# Minibinder design review: a Paracoccus helix-turn-helix protein

The starting design was a helical minibinder modelled against a helix-turn-helix DNA binding domain protein from Paracoccus. All structures here were computed, as was every verdict on whether binding rose, fell or held; nothing was measured.

Target: MSFQNNVFQPGAILHEVIAGAMRSRGTTLHEWCKDKGVAWSTVRQVTFGMSAGPRSQGLLDHLIEDAGREVVTAAYRVRMDAEAQKLAQTTKVAA

Starting binder: MSLKEIYKIFLKKLEKLKGTEKYPKGRFLLIQMGVALRMEGDVPPKVEEFMIKEAEEFLKSIQ

The two are predicted to dock like this:
């Protein structure tokens, strides 16, 4: 089901992955905020990694669970791998 | 310093960090900055400021 030892590292990738997973469930991150009474700025801070600590981690886990942990996990790995591949190509100078 | 300028600096310095304890974080930051620069919408100004500050702090830590 879920793996507590996953390494979702907040940043632009995680933010986009969570937002996309919400959309694939027929909602949006903005609608989620309205439904839960959570400020958009708080979600932005947590998903981009601008805020850390136990409360931020708890909110992040709640976001991932509501967006679909399995979908978020797969999408995060695919996107991280794709971006790592892009980086490898960018740094391939006169190889 | 702009996000694009810091991104270019990281591209040049990251190769020299391979094998050091600093490399995983440097690589992560570089990847996230690359994504932010390619996002279809503008990155919110506060997010961009945070990313620039985080990257500048990293550059100071590697002297």
């Amino acid at each position: 089901m879920s793996f507590q030892n996953n390494v979702f590292q907040p940043g632009a990738i995680l933010h986009e992955v969570i937002a996309g997973a919400m959309r694939s469930r027929g909602t949006t991150l903005h609608e989620w905020c309205k439904d839960k009474g959570v400020a958009w700025s708080t979600v932005r801070q947590v998903t981009f990694g601008m805020s850390a600590g136990p409360r931020s981690q708890g909110l992040l886990d709640h976001l991932i669970e509501d967006a679909g942990r399995e979908v978020v996990t797969a999408a995060y790995r695919v996107r991280m791998d794709a971006e790592a591949q892009k980086l490898a190509q960018t740094t391939k100078v006169a190889a | 310093m702009s996000l694009k300028e810091i991104y270019k600096i990281f591209l040049k310095k990251l190769e020299k960090l391979k094998g050091t304890e600093k490399y995983p974080k440097g690589r992560f930051l570089l990847i996230q900055m690359g994504v932010a620069l390619r996002m279809e919408g503008d990155v919110p100004p506060k997010v961009e400021e945070f990313m620039i500050k985080e990257a500048e702090e990293f550059l100071k830590s590697i002297q």

The binder's second helix supplied most of the interface. Its L30 and I31 lay against target L87, F28 met Q9, and V35 covered A12, I13 and E83. Binder Q32 hydrogen-bonded to the backbone of target A12 and I13, while R38 formed a salt bridge with target E83. On one flank, binder L11 in the first helix touched target T90. On the other, binder P44 in a loop and V47 and F50 in the third helix rested on the target stretch from R44 to M50.

Each design was made from the best one so far, called the baseline, and compared with it. All mutations were in the binder.

## L14V/F50L

L14V/F50L ranked far worse, and the complex could not be modelled reliably. L14 had only grazed target L87, whereas F50 had lain across target G49 and M50. Glycine leaves backbone exposed for a flat ring to cover, which leucine may do poorly, though the shorter V14 could also have contributed.

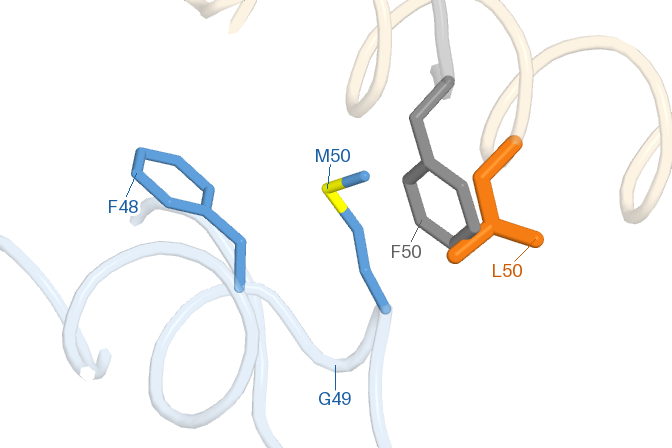
F50L beside target F48, G49 and M50, with the old side chain gray, the new one orange and target residues blue. Only one of the repeated predictions is pictured each time, with dashes for its possible hydrogen bonds; a bond that most other predictions lack is treated as absent in the text.

## R27E/F28A/F50I

R27E/F28A/F50I was predicted to be severely damaging and yielded no trustworthy placement. It reversed a charge near target A84 and L87, removed the ring against target Q9, and replaced the ring over G49 and M50. Either aromatic loss was a plausible cause.

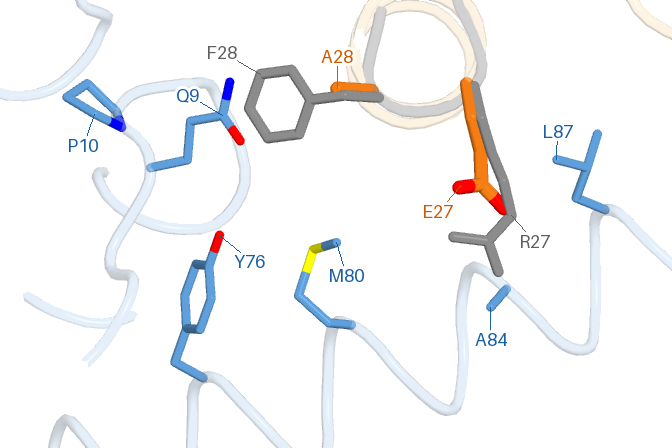
F28A and R27E, overlaid on the earlier pose, with target Q9, P10, Y76, M80, A84 and L87.

## R27A

R27A was predicted to be tolerated, leaving the baseline unchanged. The arginine in the second helix had merely brushed target A84 and L87. Alanine still brushed L87, and binder L14 now leaned on it, so the long, charged side chain seemed dispensable.

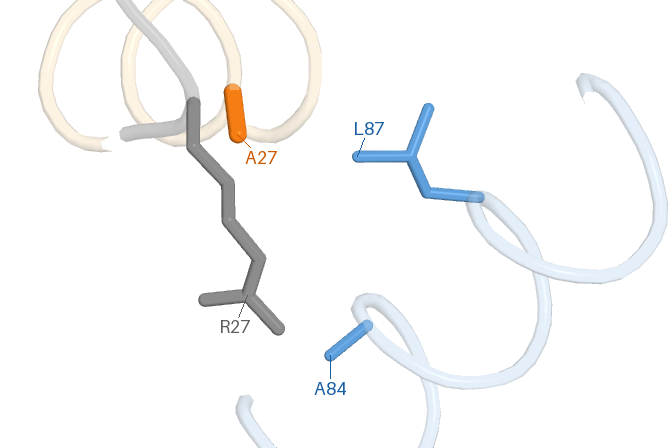
R27A next to target A84 and L87.

## E15I

E15I ranked better and became the baseline. The glutamate in the first helix had no lasting contact with the target, but isoleucine packed against target T91. Threonine offers a methyl group to a nonpolar neighbour, so the mutation probably extended the hydrophobic interface along that target helix.

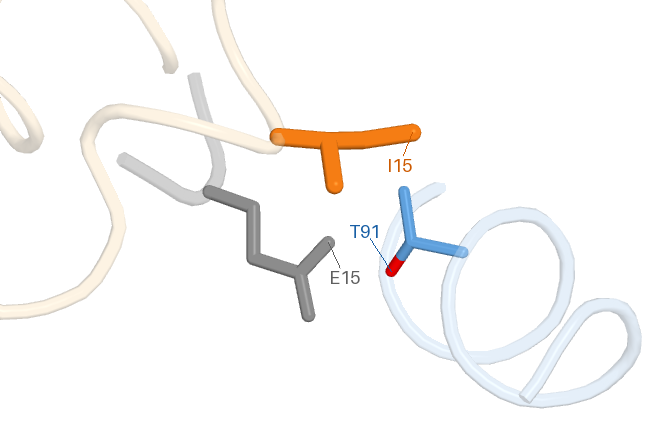
E15I alongside target T91.

## F50N

On its own, F50N ranked far worse, with no dependable model of the complex. A small polar amide replaced the ring covering target G49 and M50, presumably leaving that loop without a broad nonpolar partner. Losing F50 might therefore have sufficed to explain both earlier setbacks.

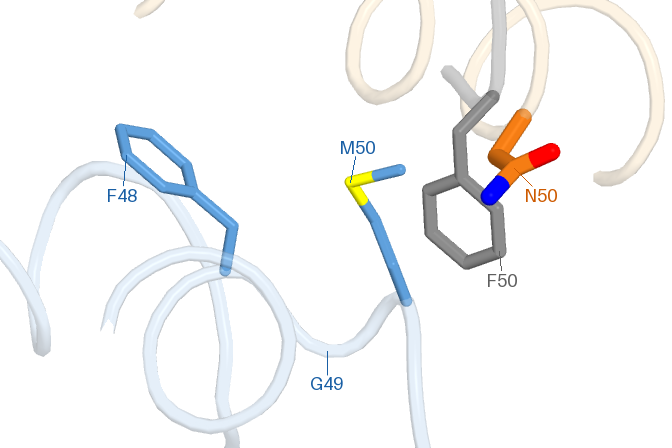
F50N facing target F48, G49 and M50.

## P44Y/F50Q

The prediction for P44Y/F50Q was heavily damaging, and the binder's position became uncertain. Tyrosine replaced a compact loop proline that had rested on target R44. Its effect could not be separated from that of glutamine, another polar substitute for the ring over target G49 and M50.

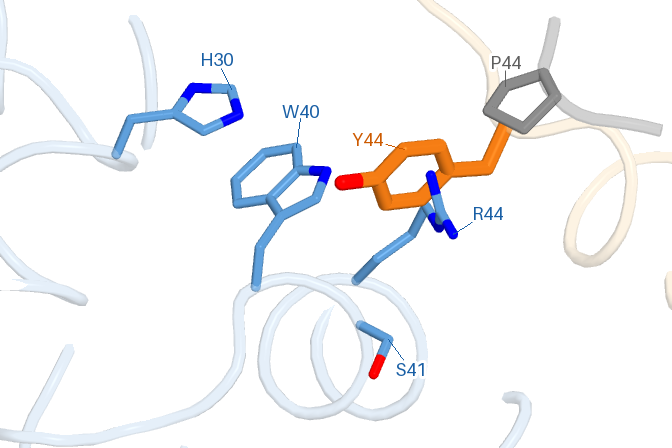
P44Y, superimposed on the earlier pose, near target H30, W40, S41 and R44.

## F28W/I31M

F28W/I31M was predicted to be advantageous, and both mutations entered the baseline. Tryptophan kept the phenylalanine's partners, target Q9 and M80. Methionine retained target E83 and L87 but exchanged A84 for M80, and binder L11 gained target T91 and A94. A flexible, unbranched chain may have fitted this helical face better, although neither mutation was tested alone.

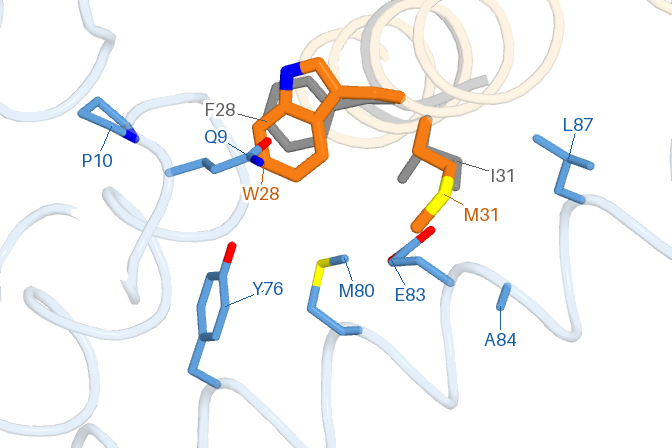
I31M and F28W among target Q9, P10, Y76, M80, E83, A84 and L87.

## I15Y/M31S/R38Q

I15Y/M31S/R38Q ranked far below the baseline. I15 had been packing on target T91, A94 and A95, but tyrosine only skimmed T91. Serine was too short to keep methionine's contacts with target M80 and L87, and neutral glutamine gave up the salt bridge to target E83. Any of these losses could have mattered.

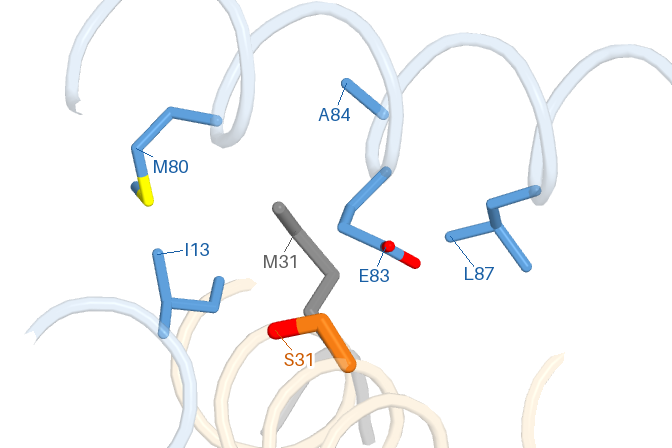
M31S with target I13, M80, E83, A84 and L87.

## Y7H/L30F

Y7H/L30F ranked about level and was not kept. Histidine lost a marginal contact with target T90, while phenylalanine sat on target L87 as leucine had. Binder L14 and V35 gained packing and L11 lost some. Position 30 apparently accepted either hydrophobic shape.

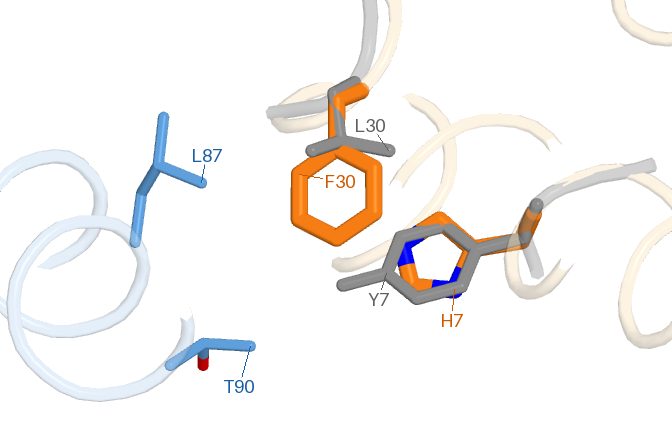
L30F and Y7H near target L87 and T90.

## I15L/A36L/P44K

I15L/A36L/P44K was predicted to be tolerated but did not displace the baseline. Leucine at 15 held target T91 while letting go of A94 and A95, suggesting that those outer contacts counted for little. L36 only grazed target A12 and F48. K44 still packed on target R44, perhaps through its aliphatic stem, despite their like charges.

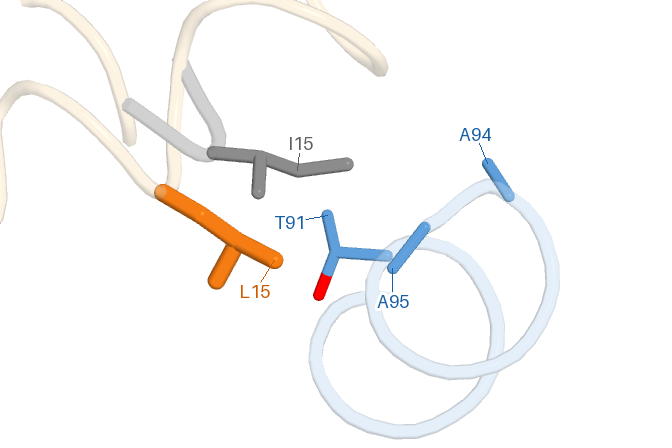
I15L beside target T91, A94 and A95.

## V47I

V47I ranked about the same and was set aside. Isoleucine kept valine's packing on target R44 and F48 but lost M50, which binder K46 picked up. The extra carbon seemed to redistribute contacts without improving the fit.

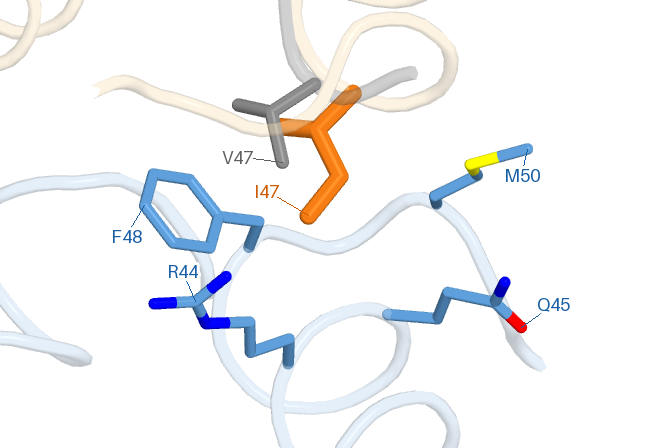
V47I against target R44, Q45, F48 and M50.

## A36F/K46W

A36F/K46W was predicted to be strongly damaging. Phenylalanine, like alanine, scarcely reached target A12. Tryptophan spread over target R44, Q45 and M50, where lysine had only brushed M50, while binder L11 and I15 lost some packing at the opposite end. The added bulk may have shifted the binder, but the contacts did not clearly explain so large a drop.

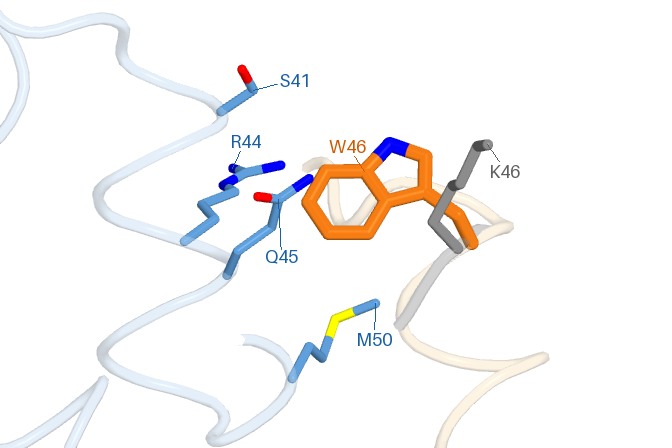
K46W with target S41, R44, Q45 and M50.

## E40I

E40I was predicted to be tolerated, and the baseline stood. Neither side chain at this loop position touched the target consistently, although binder M31 traded target L87 for I13. Unlike I15, this isoleucine found no surface to cover.

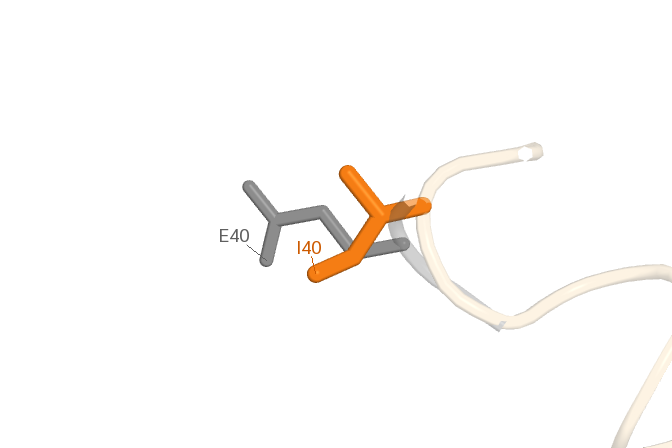
E40I, with no target residue close enough to be drawn.

## W28F/Q32N/V47I

W28F/Q32N/V47I ranked better, and all three mutations were carried forward. The restored F28 still met target Q9 and M80. Asparagine preserved the hydrogen bonding to the backbone of target A12 and I13 and added packing on G11. I47 again lay on target R44 and F48, with binder K46 taking M50. Since V47I alone had been neutral, the shorter amide sitting closer to the target backbone was a plausible source of the gain, though it was not isolated.

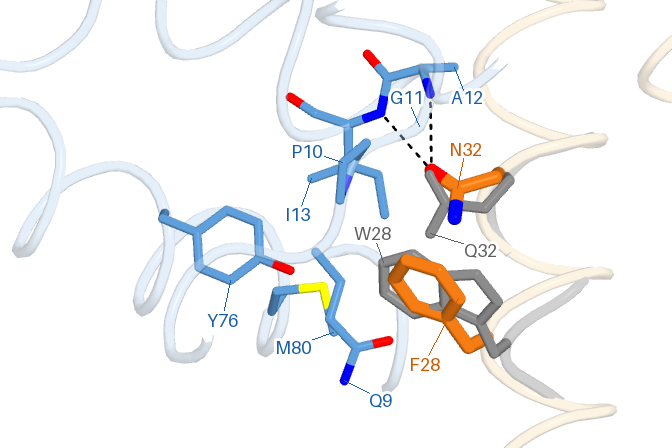
Q32N and W28F with target Q9, P10, G11, A12, I13, Y76 and M80.

## M31R/P44V/M51R

M31R/P44V/M51R ranked far worse and gave no credible binding arrangement. M31 had nestled among target I13, M80, E83 and A84, a largely nonpolar site where arginine would probably be hard to bury. The design also replaced the proline against target R44 and put a charge at 51, which had grazed target F48, so the cause remained open.

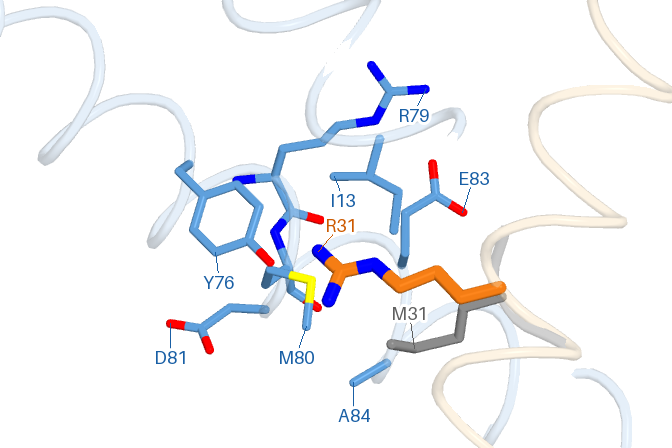
M31R, laid onto the earlier pose, amid target I13, Y76, R79, M80, D81, E83 and A84.

## F28L/M31E/I47L

For F28L/M31E/I47L, the predicted effect was very damaging. L28 kept target Q9 and M80, and L47 kept R44 and F48 while adding M50. Glutamate hydrogen-bonded to the backbone of target A84 and touched L87, but lost I13 and M80 and sat against the similarly charged E83. That made M31E the likeliest cause, though the leucines may have contributed.

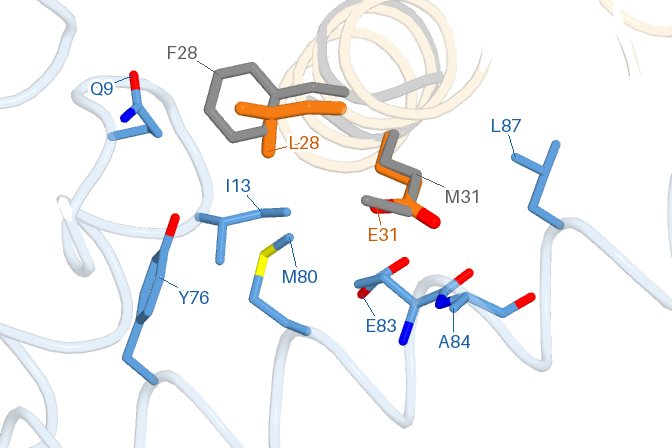
M31E and F28L with target Q9, I13, Y76, M80, E83, A84 and L87.

## The resulting binder

The best design overall came from W28F/Q32N/V47I and differed from the start by E15I/I31M/Q32N/V47I. It ranked far better than the starting design, and its interface was predicted with confidence.

Final binder: MSLKEIYKIFLKKLIKLKGTEKYPKGRFLLMNMGVALRMEGDVPPKIEEFMIKEAEEFLKSIQ

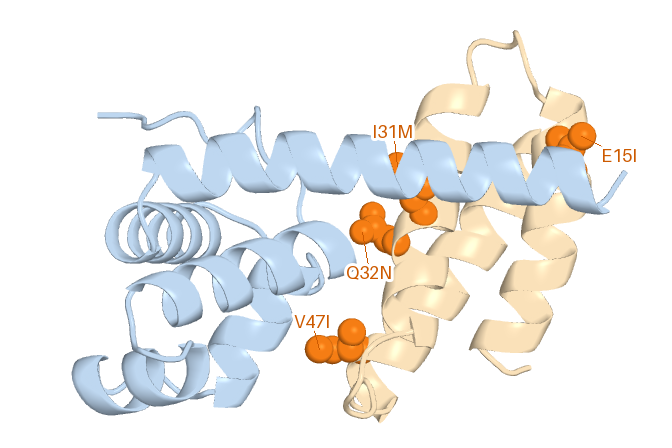
The whole final complex, with the target pale blue, the binder pale orange and side chains that differ from the start as orange spheres.

## What this target wants from a binder

The predictions favored a hydrophobic centre on the binder's second helix: methionine at 31 against target I13, M80, E83 and A84, an aromatic at 28 against Q9 and M80, and leucine or phenylalanine at 30 on L87. Beside these, the best design used an amide at 32 to bond to the backbone of target A12 and I13, V35 to cover those residues, and R38 to pair with E83. Positions 35 and 38 were never varied alone.

On the flanks, the predictions favored an aliphatic side chain at 15 on target T91, valine or isoleucine at 47 on R44 and F48, and especially phenylalanine at 50 over G49 and M50. Binder positions 7, 27 and 40 appeared more forgiving.

The clearest thing to avoid was replacing F50, since every design that did so lost a reliable predicted complex. Polar or charged residues at 31 and the pairing of large aromatics at 36 and 46 were also disfavored, though that evidence came only from combined mutations.